Biochemist: The target is bacterial large ribosomal subunit protein bL27.

Target sequence: MAHKKTGGSTTQHKSRKGKRLGIKIPGGAPIKVGQIIVRQRGTKFHPGEGVGLGRDHTLFALKDGKVKFSQSLGKMIISIN

Starting nanobody, numbered sequentially: QVQLQESGGGLVQPGGSLRLSCAASGFTDGIDPMSWVRQAPGEGREWVSSITWDDGITYYDDSVKGRFTIARDNVKNTLYLLMDSLKSDDTAVYYCTTIAETEDGDYPIKVWGQGTQVTVSS

Folding the sequences together gives this model.
């Protein structure tokens, strides 16, 4: 949802609260199967090796390992090594 | 977009202590989590520690547990790494890193600082 106002008002629009990316387990950290890595509204983060995508766009571990965030073709991909 | 700047590195003797700082500036909305990663000469990058914004949960690599403490000052957007009982194995360039959204792209990117050198030698 975007609230964009045009106008000469001197009141600066207050920024909406900073967007929280929903990351629950950081890159490099150990993770076990079933743990949630990211909760998100859309797919800002994409599943890679060992990561599942839920219907609500939640990314979760499909295996034990360590979380890795990498960029490929402009997308942020989350994998488990 | 956020910018990260590390400081506090230096030369110490084994058993010594250092406190690293990482100041976040620029577009600091949405920086989470914040992490320390290190790289020794001739080695790959090694994750050291992280802290999450939501819960403030701390994570440590086994090699530093009990010796290093990560902390975050949410008011100053500054990340700290307190390093105690330093060993020669801890010699490395220490990088601060985070996941942040770009101002104009509205997508996540990994952001790195320039690094600060920590040298532990007798």
């Amino acid at each position: 949802m975007a609230h964009k106002k045009t106008g000469g008002s001197t009141t600066q629009h207050k920024s909406r609260k900073g967007k929280r990316l929903g990351i629950k387990i950081p890159g490099g950290a150990p993770i076990k199967v079933g743990q949630i890595i990211v909760r998100q509204r859309g797919t800002k983060f994409h599943p890679g090796e060992g990561v599942g995508l839920g219907r609500d766009h939640t990314l979760f571990a499909l295996k034990d390992g360590k979380v890795k965030f990498s960029q490929s073709l402009g997308k942020m991909i989350i994998s488990i090594n | 977009q956020v910018q990260l700047q590390e400081s506090g590195g230096g030369l110490v003797q084994p058993g010594g202590s250092l406190r690293l700082s990482c100041a976040a500036s620029g577009f600091t909305d949405g920086i989470d989590p914040m992490s320390w990663v290190r790289q020794a000469p001739g080695e790959g990058r090694e994750w050291v520690s992280s802290i999450t914004w939501d819960d403030g949960i701390t994570y440590y690599d086994d090699s530093v547990k009990g010796r290093f403490t990560i902390a975050r000052d949410n008011v100053k957007n500054t990340l700290y790494l307190l390093m105690d009982s330093l060993k020669s194995d801890d010699t490395a360039v220490y990088y601060c890193t985070t996941i942040a959204e770009t101002e104009d792209g509205d997508y996540p990117i990994k952001v790195w600082g320039q690094g600060t050198q920590v040298t532990v030698s007798s």

All structures and binding outcomes here are predictions, with no experimental measurements behind them.

The first design makes G30L in the binder's CDR1, where the glycine grazes target K19 and L21. What happens?

Structural biologist: Predicted affinity falls, so the parent sequence stays. The leucine finds no stable partner and the binder shifts position. The loop may need glycine's backbone freedom.

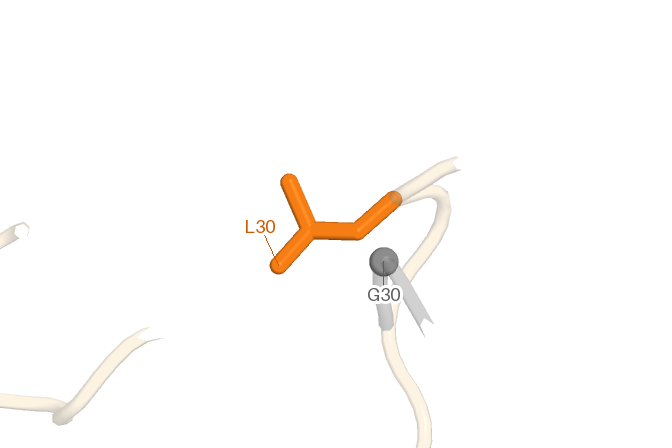
G30L, with the old binder overlaid on the new pose, the old side chain gray and the new orange; target residues, otherwise blue, are too distant to draw. In every panel, a dashed line is a polar contact in that particular model; the text follows the consensus of the predictions, so the two can differ.

Biochemist: Binder Y59, in CDR2, rests against target P26 and A29. What about Y59H?

Structural biologist: Predicted affinity is essentially unchanged, and tyrosine stays. Histidine keeps P26 but loses A29, suggesting that a ring against the proline supplies most of what this position contributes.

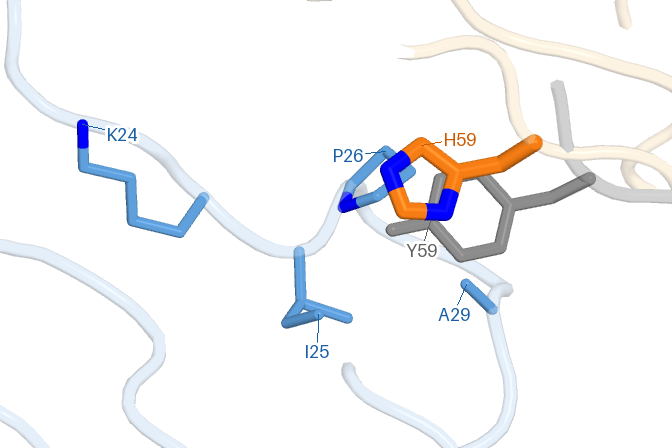
Y59H beside target K24, I25, P26 and A29.

Biochemist: And T52I with P108S? Binder T52 brushes target K24, while P108 in CDR3 sits against target K44, F45 and M76 and makes a backbone hydrogen bond to Q71.

Structural biologist: The design badly underperforms in silico and is dropped. No reliable binding pose emerges. Losing proline's rigid, nonpolar ring is a plausible cause, but the two changes cannot be separated.

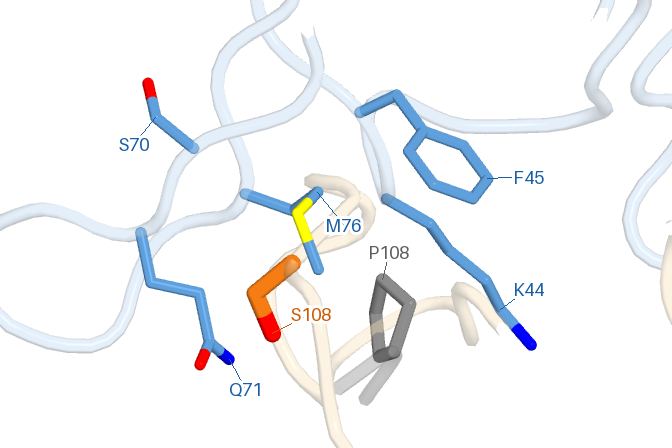
P108S overlaid on the earlier pose, with target K44, F45, Q71 and M76.

Biochemist: Binder A100, in CDR3, only skims target L21. How does A100E fare?

Structural biologist: It is predicted to destabilize the complex severely, so alanine stays. The binder cannot be placed with confidence. A larger, charged side chain probably fits poorly beside that hydrophobic leucine.

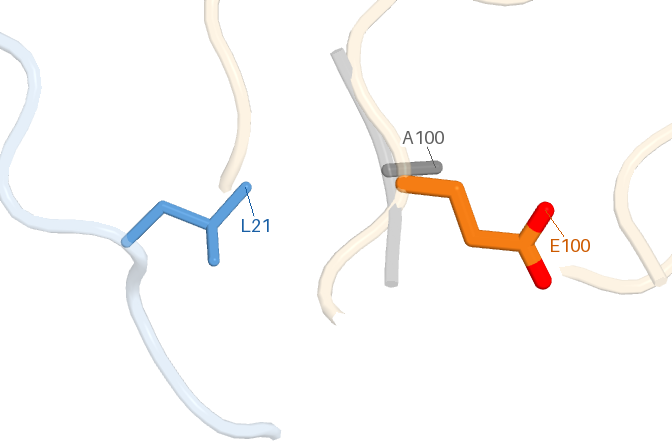
A100E overlaid on the earlier pose, beside target L21.

Biochemist: What about D54G with P108A? Binder D54 forms salt bridges with target R20 and K24, and P108 lies against target K44, F45 and M76.

Structural biologist: Predicted affinity falls steeply, and neither is kept. There is no trustworthy pose to inspect. The pair removes a charge and may loosen both loops, so either change could be responsible.

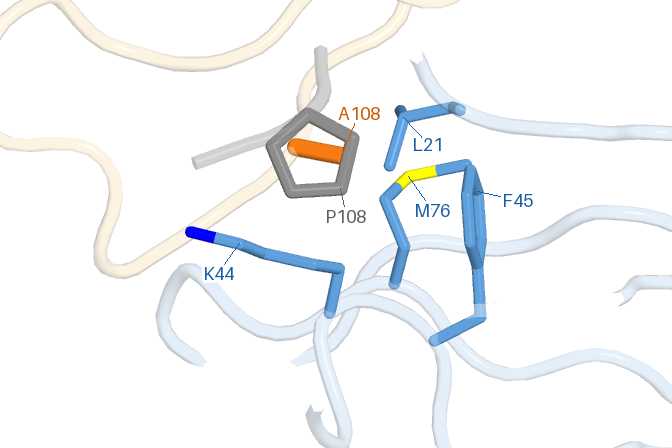
P108A with target L21, K44, F45 and M76.

Biochemist: Y59F takes the hydroxyl off the binder ring that meets target P26 and A29. Does that matter?

Structural biologist: The modelled interface improves, and this becomes the parent sequence. Phenylalanine lies against target I25 and P26. That nonpolar patch probably suits a ring with no hydroxyl to draw out of water.

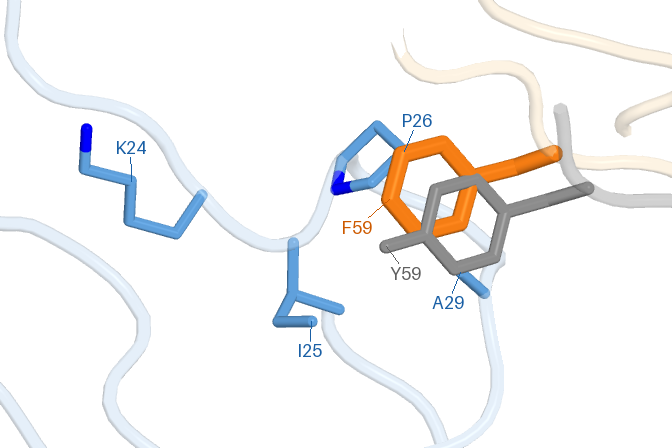
Y59F beside target K24, I25, P26 and A29.

Biochemist: Next come F27Y and F59P. Binder F27 grazes target K17, and F59 covers target I25 and P26.

Structural biologist: Together they are expected to reduce affinity greatly and are discarded. No convincing pose appears. Proline removes the aromatic ring and could distort the backbone, though F27Y may contribute too.

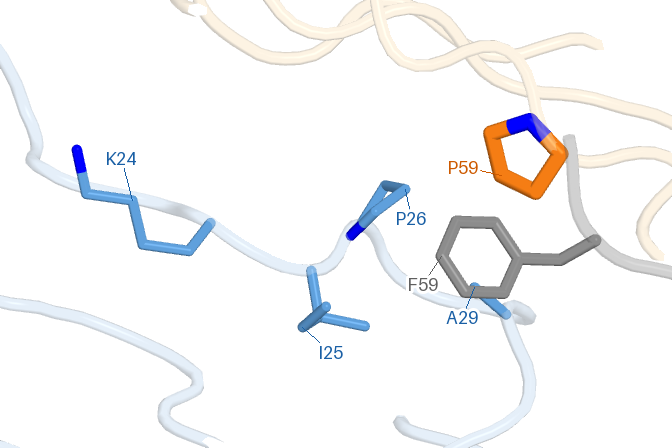
F59P beside target K24, I25, P26 and A29.

Biochemist: Binder D29, in CDR1, has no persistent target contact. What does D29H do?

Structural biologist: It underperforms in silico, so aspartate stays. Histidine finds no partner either, while binder W47 loses its hydrogen bond to the target G27 backbone and binder I99 leaves target L21. The effect seems indirect; local contacts don't explain it.

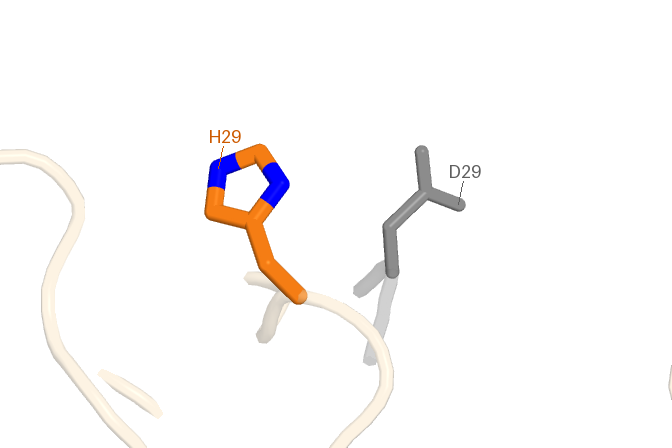
D29H, with the old binder overlaid on the new pose and no target residue close enough to draw.

Biochemist: Binder P33, in the same loop, nestles against target I23 and P26. How about P33S?

Structural biologist: Predicted affinity rises, and S33 joins the parent sequence. Serine only brushes I23, but binder D32 now settles against target L21 and I23, and binder D61 gains a salt bridge with target K66. Removing proline may let the loop seat its neighboring residue better.

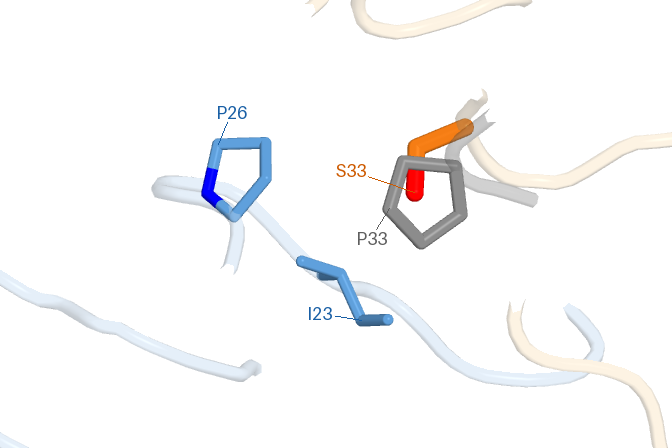
P33S beside target I23 and P26.

Biochemist: In this parent sequence, binder D54 merely grazes target K19. What happens with D54W?

Structural biologist: The modelled interface deteriorates, and the change is dropped. Tryptophan makes only glancing contact with target R16 and K19. It probably gives up attraction to this basic stretch without gaining useful packing.

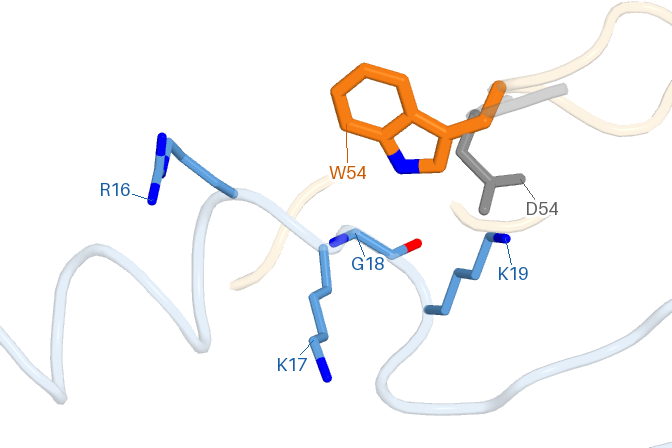
D54W near target R16, K17, G18 and K19.

Biochemist: And S33I with F59E? Binder S33 skims target I23, while F59 now contacts target I25, P26 and A29.

Structural biologist: The pair is predicted to destabilize the complex greatly, so the parent sequence stands. The pose is uncertain. A carboxylate on that nonpolar patch would likely be costly, although branched isoleucine could also disturb CDR1.

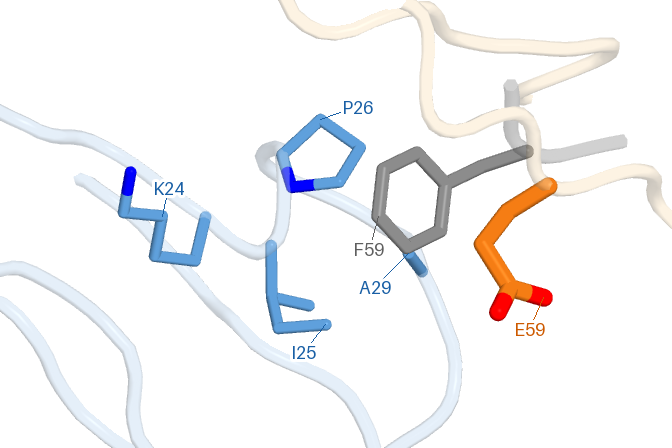
F59E beside target K24, I25, P26 and A29.

Biochemist: What about D32W with D54E? Binder D32 touches target L21 and I23 and hydrogen-bonds to the backbone of G22 and I23. Binder D54 lightly contacts target K19.

Structural biologist: This design outperforms in silico and becomes the parent sequence. W32 spreads over target G22, I23 and F45, and E54 reaches target R20. Binder T52 gains target I23, and binder D55 forms a salt bridge with target K24. Meanwhile, binder D61 and E101 lose target K66 and L21, respectively. Broader hydrophobic burial and glutamate's longer reach may both help.

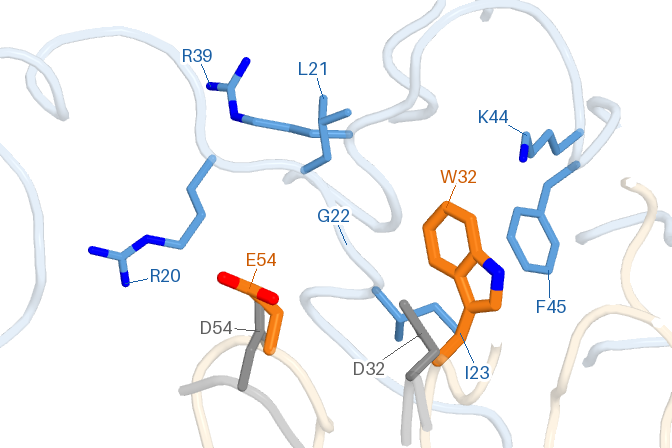
D32W and D54E, with the old binder overlaid on the new pose, near target R20, G22, I23 and F45.

Biochemist: Binder P108 still rests on target K44, F45 and M76. What does P108M do alone?

Structural biologist: Predicted affinity falls sharply, so proline stays. Methionine contacts target I36 and T58 instead, and binder E101 loses its packing against target K44. Proline's compact ring probably holds CDR3 in a shape that fits the original patch.

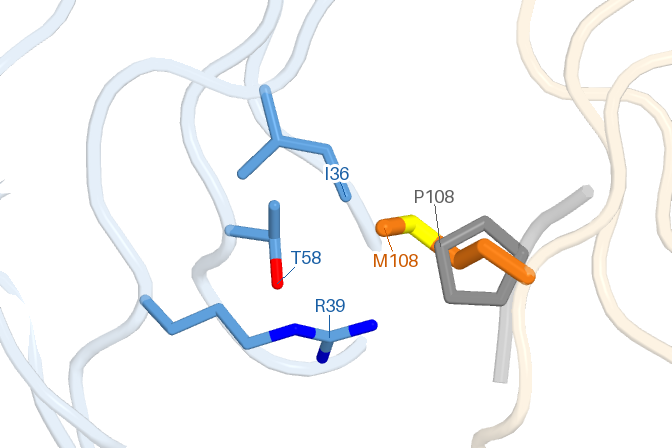
P108M, with the old binder overlaid on the new pose, near target I36, R39 and T58.

Biochemist: Its neighbor Y107 just reaches target G74. How does Y107T compare?

Structural biologist: It performs about equally in silico and isn't carried forward. Threonine meets target K75, while binder P108 loses target M76, so gain and loss may cancel.

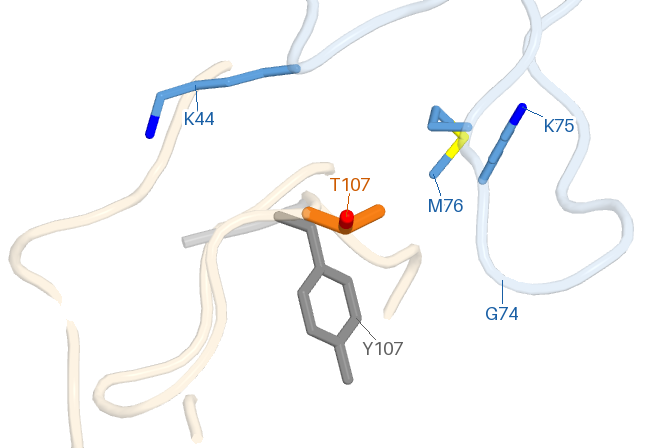
Y107T with target K44, G74, K75 and M76.

Biochemist: Binder W32 covers target G22, I23 and F45. What about another hydrophobic residue, with W32V?

Structural biologist: That is expected to reduce affinity greatly, and tryptophan stays. Valine touches target L21 and I23 but misses F45. Binder T52, E54 and E101 lose packing on target I23, R20 and K44, respectively, although binder D61 regains its salt bridge. Hydrophobicity alone seems insufficient without the large ring's reach.

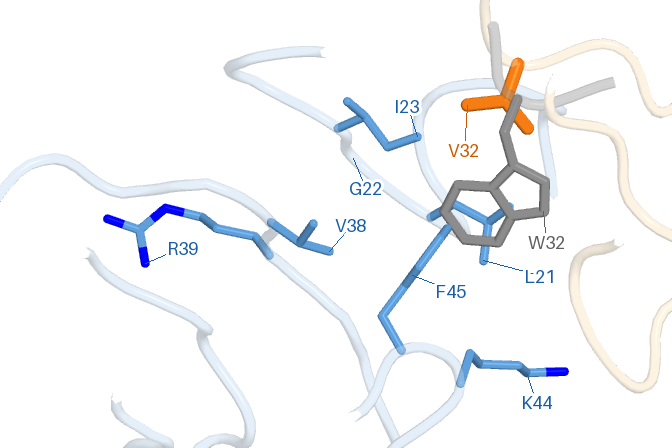
W32V with target L21, G22, I23 and F45.

Biochemist: Next is T52Y with I109V. Binder T52 lies against target I23 and K24, and binder I109 brushes target Q71 and M76.

Structural biologist: The design underperforms by a wide margin in silico and is set aside. It yields no dependable pose. Tyrosine may be too bulky for threonine's space, but an effect of I109V cannot be excluded.

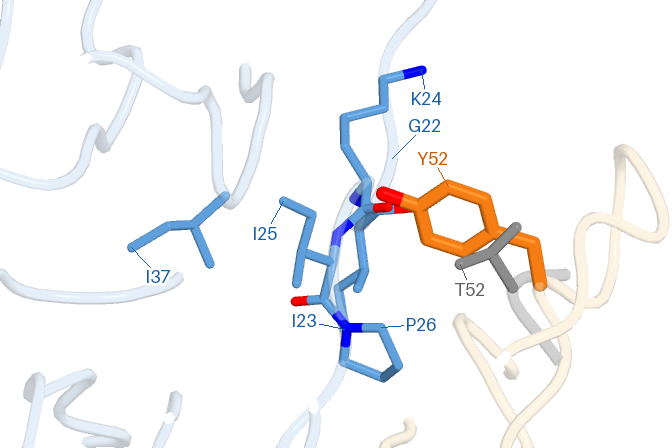
T52Y overlaid on the earlier pose, with target residues including I23, K24 and P26.

Biochemist: W32D and F59Y restore two starting residues. Binder W32 contacts target G22, I23 and F45, and F59 contacts target I25, P26 and A29. What follows?

Structural biologist: The modelled interface deteriorates markedly, so neither is kept. The binder shifts: D32 recovers its backbone hydrogen bonds but misses F45, and Y59 loses I25. Binder S50, D61 and E101 gain contacts, while T52, E54 and D55 lose those with target I23, R20 and K24. The added polar bonds apparently cannot make up for the lost packing.

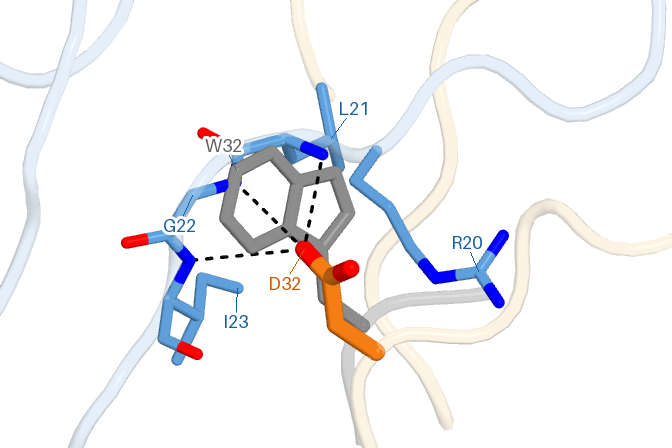
W32D, with the old binder overlaid on the new pose, near target R20, L21, G22 and I23.

Biochemist: Binder D55 has a salt bridge with target K24. What does D55E do?

Structural biologist: Predicted affinity falls steeply, and aspartate stays. The bridge survives, but binder T52 loses target I23 and binder E54 loses target R20. Accommodating the extra methylene may push CDR2 out of place.

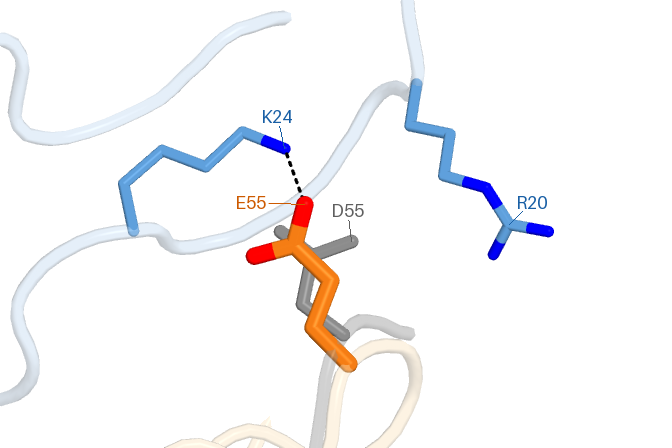
D55E beside target R20 and K24.

Biochemist: Which design is best overall?

Structural biologist: The one carrying D32W, P33S, D54E and Y59F. It far outperforms the starting sequence in silico, and its interface is confidently predicted.

Its sequence is: QVQLQESGGGLVQPGGSLRLSCAASGFTDGIWSMSWVRQAPGEGREWVSSITWEDGITFYDDSVKGRFTIARDNVKNTLYLLMDSLKSDDTAVYYCTTIAETEDGDYPIKVWGQGTQVTVSS

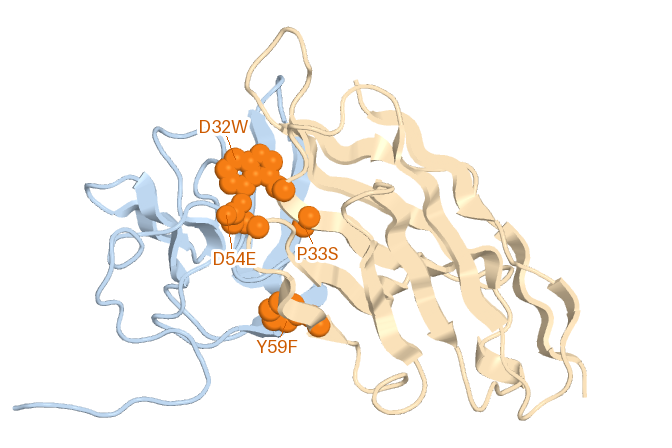
The final complex, with the target pale blue, the binder pale orange and side chains that differ from the start as orange spheres.

Biochemist: So what does this target want from a binder?

Structural biologist: The predictions favor nonpolar packing bordered by acidic residues. That means a large aromatic at binder position 32 over target G22, I23 and F45, and phenylalanine at 59 against target I25, P26 and A29. In CDR2, compact T52 fits against target I23 and K24, E54 meets target R20, and short, acidic D55 pairs with K24. Serine is preferred to proline at 33, whereas proline is preferred at 108, against target K44, F45 and M76.

Other modelled contacts come from binder positions never varied here: W47 on target G27 to A29, S50 on P26, I99 on I23, F45 and F69, and E101 in a salt bridge with K44.

The predictions argue against shrinking W32, lengthening D55, replacing P108, or placing tryptophan at 54 or glutamate at 100. Paired changes also cast doubt on bulk at 52 and on proline or negative charge at 59. Even D29 and G30, which scarcely engage the target, are favored over the replacements tried.